The target is a deazaflavin-dependent oxidoreductase (nitroreductase family) from Streptomyces.

Target sequence: MSRLADVRFRAATAFQRRINPLLRRLPLQTVIETKGRVSGLPRQTPVGGRRVGDAFWLVSEFGERSQYVRNIQADPRVRVRIRGRWYAGTARLVPDDDPVARLRRLPRFNGLGVRAFGTNLLTVRVDLAEV

Starting minibinder sequence: SVKEEFEEFLKRAEKVNPKAVGVLKGFYKEVTKSKKAEKGFRKWLEKVSKLSDKQFEKLIALIFNFFSEPGEPLTPEEVQMILQQILNLVLEQS

Structure prediction before any mutation:
């Protein structure tokens, strides 16, 4: 079981490394920018998420195994690109939220299932600020 | 004819990733809500039919990753625009 989960995480990470540079180029792709906890340099990660009021909601598929989540834990100040525009914000992990229920509320159009792939689903909330 | 071309696209896509079928049906339903988006989608299907298997695999991967994630609601025109941008990215990578 844990060996299979590790293989799936490694396979997903390798695949995402190949595809993320392309996804970031799509203007409607949401991107989160975090400060690299080791390098100190900005790191941009395509993420799926939706703005609801002054908050941006996303679900990390691998939770605290994800590098951008670890960066948030070290420094919660982030930027999020939504529909081509960047917003500063403060990210926080929401472990008490039901991540499956959260995903069901955020499909891109009616009737489209949102995939819940991952071993450690974790809701992340970004409180957006005006720049 | 758009339906027939889409069904052939869907058969090819299912061989690449069976989990993508629901997403692909979803954006077909969405683009056909607008005559303008549907016209662009028909041209898109024609170009996609000419992709190599390697290019097609990348196309399906980008589509699945973008459309199966949570996100902002999209109009039919935005769906078509994104599909075209994904195709453009795939063709650049030739």
């Amino acid at each position: 079981m844990s060996r299979l989960a590790d293989v799936r995480f490694r396979a997903a990470t390798a695949f995402q490394r190949r595809i993320n540079p392309l996804l970031r180029r799509l203007p409607l792709q949401t991107v989160i920018e975090t400060k690299g906890r080791v390098s100190g340099l900005p790191r941009q990660t395509p993420v799926g998420g939706r703005r609801v009021g002054d908050a941006f909601w996303l679900v990390s598929e691998f939770g605290e195994r994800s590098q951008y989540v670890r960066n948030i834990q070290a420094d919660p100040r982030v930027r999020v690109r939504i529909r081509g525009r960047w917003y500063a914000g403060t990210a926080r992990l929401v472990p008490d939220d039901d991540p499956v229920a959260r995903l069901r509320r955020l499909p891109r159009f009616n009737g489209l299932g949102v995939r819940a792939f991952g071993t450690n689903l974790l809701t992340v909330r970004v409180d957006l600020a005006e720049v | 004819s758009v339906k027939e071309e889409f069904e052939e696209f869907l058969k090819r896509a299912e061989k690449v990733n069976p989990k993508a079928v629901g997403v692909l049906k979803g954006f077909y339903k969405e683009v056909t809500k607008s005559k303008k988006a549907e016209k662009g989608f028909r041209k898109w299907l024609e170009k996609v039919s000419k992709l190599s298997d390697k290019q097609f695999e990348k196309l399906i991967a980008l589509i699945f990753n973008f459309f199966s994630e949570p996100g902002e609601p999209l109009t039919p025109e935005e769906v078509q625009m994104i599909l075209q941008q994904i195709l453009n990215l795939v063709l650049e990578q030739s």

Nothing here was measured: all structures and effects on binding are computed predictions.

Binder F27, in helix 2, rests against target F109. What does F27->V do?

Result: The mutant comes out ahead in the prediction and becomes the best design so far. Valine still meets target F109, so a smaller nonpolar side chain may fit more easily beside that ring.

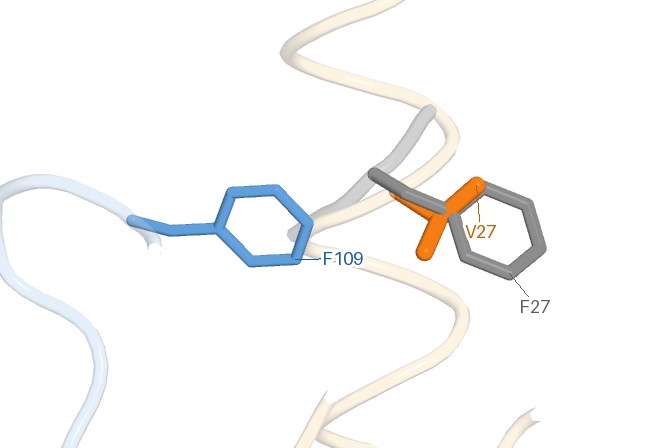
F27->V beside target F109, with the old side chain gray, the new one orange and the target blue. The close-ups each come from a single predicted structure, whose polar contacts are dashed; the text counts only contacts that most of the models share.

Binder loop residue E72 hydrogen-bonds to the backbone of target R51, and binder M81, in helix 5, touches target L28. How does E72->L + M81->W fare?

Result: It is a far poorer predicted binder and is dropped. The mutant cannot be placed reliably on the target, so contacts offer no explanation. Leucine in an arginine-rich area or tryptophan's bulk could be responsible.

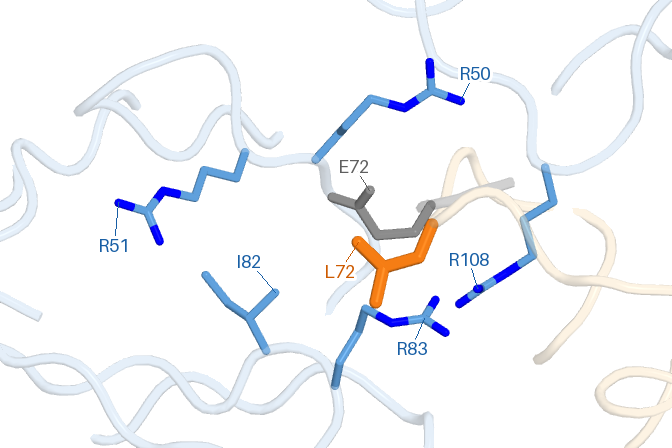
E72->L laid onto the earlier design's pose, near target R50, R51 and R83.

In helix 4, binder F64 lies against target R115. What follows from F64->Q?

Result: Predicted affinity is about the same, and F64 stays. Glutamine makes no lasting target contact, and binder S68 loses its packing and backbone hydrogen bond with target R115. These contacts seem to contribute little.

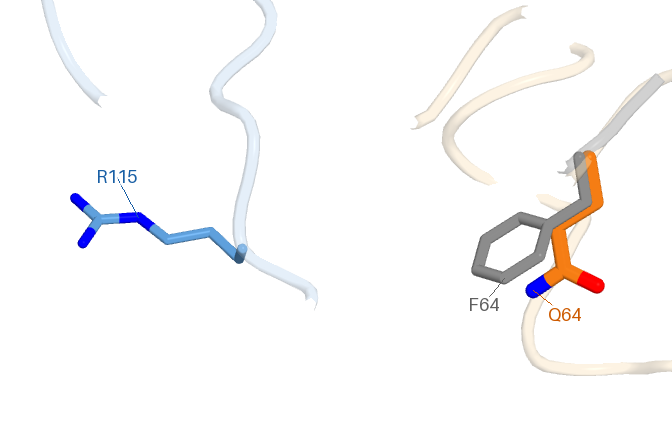
F64->Q with target R115.

Binder loop residue E69 touches target G48, hydrogen-bonds to target Q29 and forms a salt bridge with target R108. What is the effect of E69->Q?

Result: The modelled interface improves, and Q69 is carried forward. Glutamine keeps the Q29 and G48 contacts and adds a hydrogen bond to the G48 backbone. The salt bridge goes, as does binder P70's contact with target L103. An uncharged side chain probably suits this spot, since holding a carboxylate against the target backbone means stripping away tightly held water.

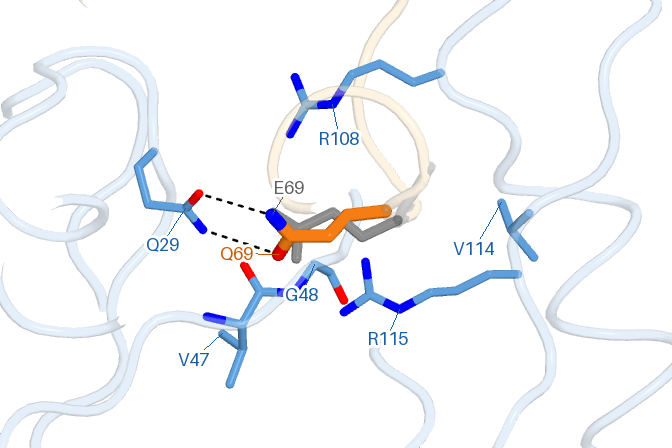
E69->Q among target Q29, G48 and R108.

Binder S68, ending helix 4, sits against target R115 and hydrogen-bonds to it, including backbone to backbone. How does S68->A compare with the best design so far?

Result: The two are level in the prediction, so S68 remains. Alanine only grazes target G113 and V114, again suggesting that the R115 contacts are dispensable.

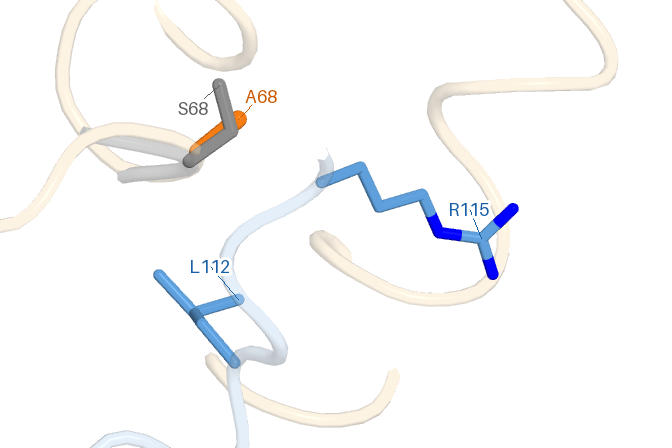
S68->A near target L112 and R115.

Binder N65, in helix 4, touches target F15 and L23 and hydrogen-bonds to target Q16 and, through its own backbone, target R115. Binder I82, in helix 5, meets target L28. What happens with N65->G + I82->T?

Result: This mutant is predicted to bind more tightly, and both mutations are kept. G65 only brushes target I19 and L23, as T82 does target L26 and L28. Binder P70 regains target L103, while binder L62 and P73 lose their packing with target I19 and R50, respectively. Smaller side chains may let the helices settle better, but the contacts do not clearly explain the gain, and neither mutation can be credited alone.

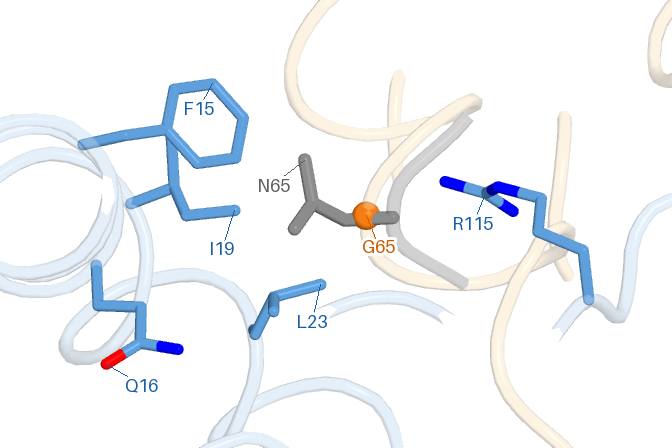
N65->G with target F15, Q16, I19, L23 and R115.

Binder F67, in helix 4, leans on target F109. What does F67->Q bring?

Result: Predicted affinity is lower, and F67 is retained. The binder shifts, with Q67 lying against target V47 and G48 and making backbone-mediated hydrogen bonds with target Q29, T30 and G48. Binder V23 and F66 now reach target F109, but binder E30 leaves it, and binder Q69 loses its hydrogen bonds. A nonpolar residue at 67 probably helps hold the binder in register.

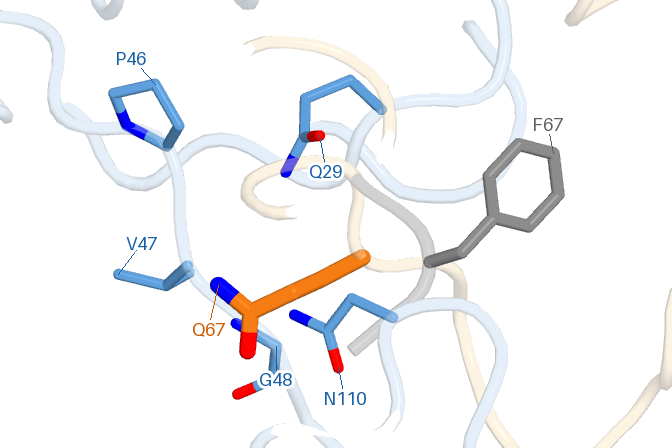
F67->Q near target Q29, V47 and G48, with the old binder laid onto the new pose.

Binder E72 now touches target R50 and forms a salt bridge with target R83, while binder Q85, in helix 5, contacts target P27. Where does E72->P + Q85->V stand?

Result: It is about as good a predicted binder and is not adopted. P72 skims target G49, R83 and P107. V85 reaches target L26 as well as P27, while binder L89 loses L26. The salt bridge may matter little, or the changes may cancel.

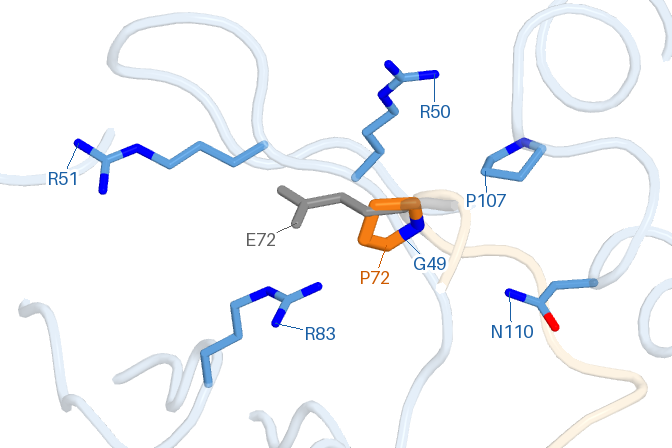
E72->P near target G49, R50, R83 and P107.

Binder L89, in helix 5, nestles among target L22, R25 and L26. What comes of L89->M?

Result: Predicted affinity hardly moves, so L89 stays. Methionine meets the same residues, apparently filling the same nonpolar role. Elsewhere, binder E30 trades target F109 for a hydrogen bond to target N110, binder L62 regains target I19, and binder E72 loses its salt bridge.

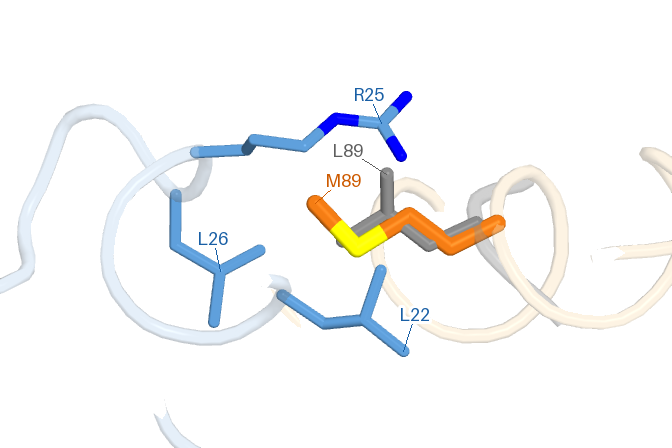
L89->M with target L22, R25 and L26.

Binder F66, in helix 4, contacts target L26, L28, Q29 and R108, and its backbone hydrogen-bonds to that arginine. How does F66->S turn out?

Result: The prediction is essentially a tie, and F66 remains. Serine makes only faint contact with target L23, L26 and Q29, and binder Q69 loses its bond to Q29. Binder L62 gains target I19, and binder E72 swaps its salt bridge for packing against target I82 and R83. Such adjustments may compensate, or the ring may matter less than its contacts suggest.

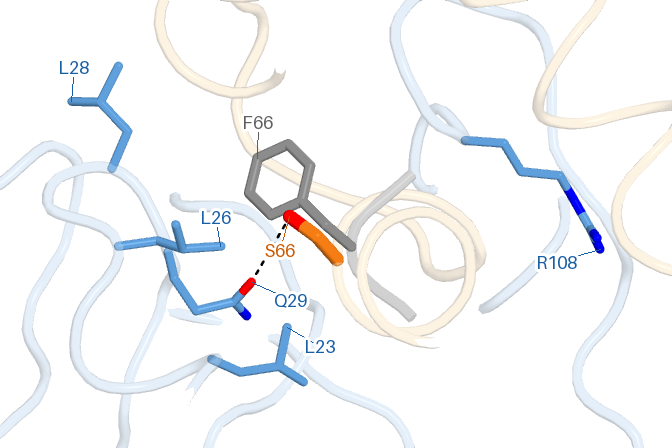
F66->S among target L23, L26, L28, Q29 and R108.

Binder A61, in helix 4, touches target F15, and binder loop residue L74 lightly brushes target L28, R83 and R108. What does A61->G + L74->Q do?

Result: The modelled interface is about as good, and neither mutation is kept. G61 just reaches target F15 and I19, while Q74 lies against target L28 and hydrogen-bonds to target R108. Binder V27 and M81 lose target F109 and L28, respectively, which may offset the new bonds.

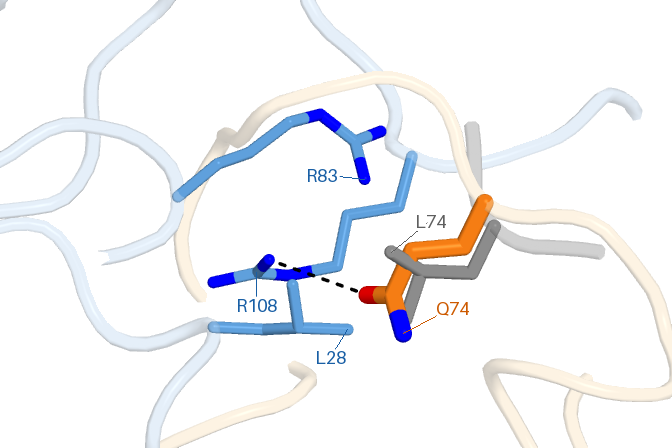
L74->Q with target L28, R83 and R108.

Binder F67 rests on target F109, and binder loop residue P73 grazes target R50, R83, P107 and R108. How does F67->M + P73->Y compare?

Result: It comes out even in the prediction and is set aside. M67 has only slight contact with target R108, F109 and L112. Y73 lies along target R108, F109 and N110, and its backbone hydrogen-bonds to target R83. Methionine may preserve the nonpolar character that glutamine lacks, or tyrosine may make up for the missing ring.

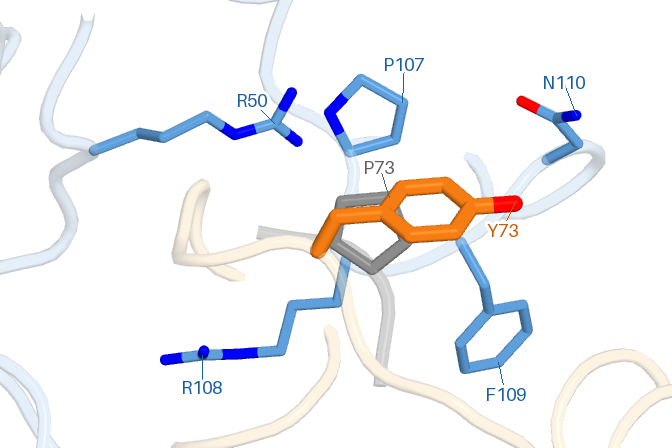
P73->Y beside target R108, F109 and N110.

Binder E72 still touches target R50 and pairs with the charge of target R83. What about E72->Q alone?

Result: Predicted affinity is much the same, and E72 stays. Glutamine keeps the R50 contact and replaces the salt bridge with a hydrogen bond to the backbone of target R51. A negative charge here appears optional.

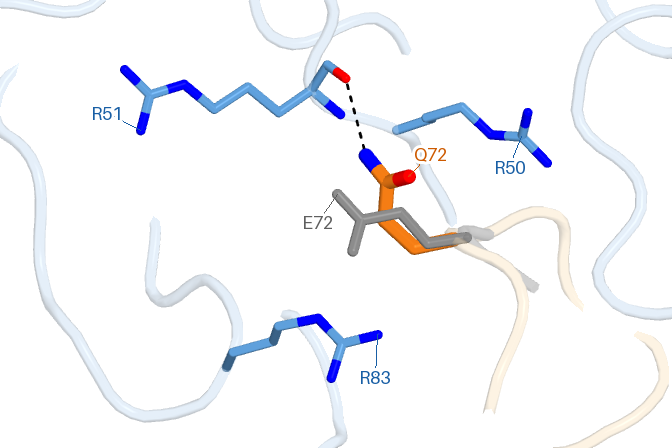
E72->Q with target R50, R51 and R83.

Binder E57, in helix 4, forms a salt bridge with target R18, and binder M81 contacts target L28. What follows from E57->L + M81->E?

Result: The mutant is predicted to bind about as tightly and is not carried forward. Neither new side chain holds a steady contact with the target, so the original interactions are probably peripheral.

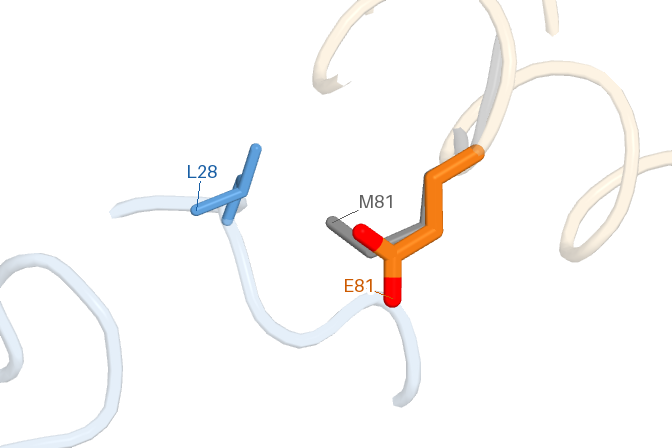
M81->E with target L28.

Binder Q69 lies against target G48 and hydrogen-bonds to its backbone and to target Q29. How does Q69->M fare?

Result: It draws level in the prediction, leaving Q69 in place. Methionine rests on target V47 and G48 without those bonds, while binder P73 regains target R50 and binder E72 loses its salt bridge. This suggests that being uncharged matters more at 69 than hydrogen bonding does.

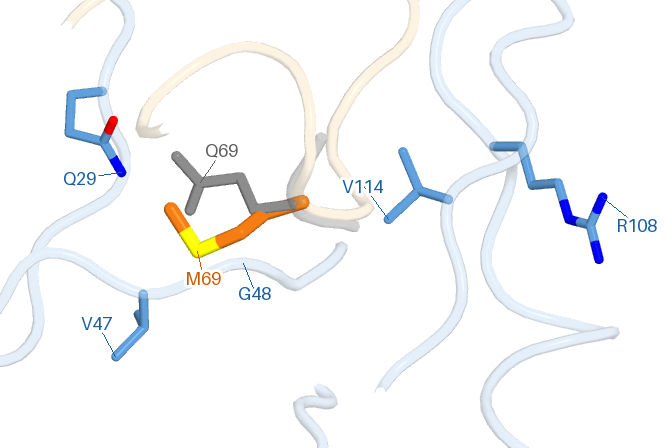
Q69->M near target Q29, V47 and G48.

Binder F66 contacts target L26, L28, Q29 and R108, while binder T82 just reaches target L26 and L28. What is the effect of F66->I + T82->M?

Result: The modelled interface deteriorates, and the pair is dropped. I66 touches only target L23, and M82 meets target L28. Binder Q69 loses its bond to target Q29, binder E72 its salt bridge, and binder Q85 its contact with target P27. Since serine is tolerated at 66, isoleucine's branched shape or added bulk at 82 is a likelier cause than losing the ring.

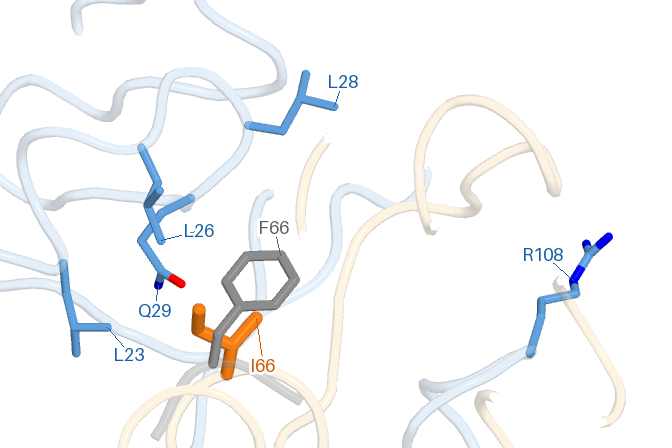
F66->I among target L23, L26, L28, Q29 and R108.

The best design overall carries F27->V + N65->G + E69->Q + I82->T. It is a far better predicted binder than the start, and its interface is modelled with confidence.

Final sequence: SVKEEFEEFLKRAEKVNPKAVGVLKGVYKEVTKSKKAEKGFRKWLEKVSKLSDKQFEKLIALIFGFFSQPGEPLTPEEVQMTLQQILNLVLEQS

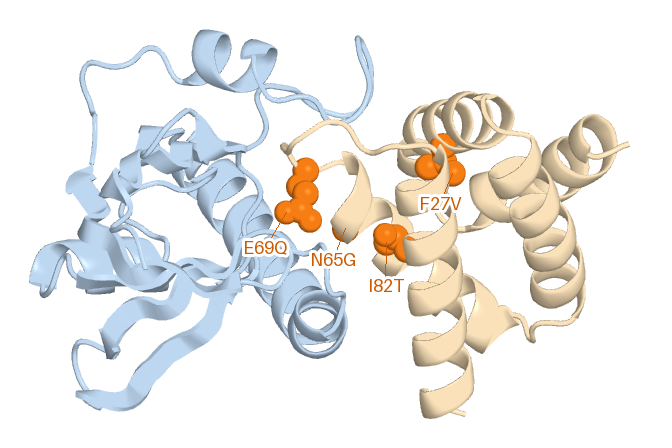
The final complex, with the target pale blue, the binder pale orange and side chains that differ from the start as orange spheres.

The predictions favor a binder whose loop lies along the target backbone, with binder P70 and G71 hydrogen-bonded to target G49 and L106. Beside it, nonpolar binder L62, I86 and L89 cover the patch around target L22, L23 and L26. Of these binder positions only 89 is varied, so their importance is inferred from the structure.

The favored binder side chains are an uncharged glutamine or methionine at 69 and, facing target F109, a compact valine at 27 and a nonpolar residue at 67. Small residues at 65 and 82 are favored as a pair. Contacts with target R115 and the salt bridges from binder E57 and E72 appear optional. The predictions argue against glutamate at 69, glutamine at 67, and the combinations F66->I + T82->M and, most strongly, E72->L + M81->W.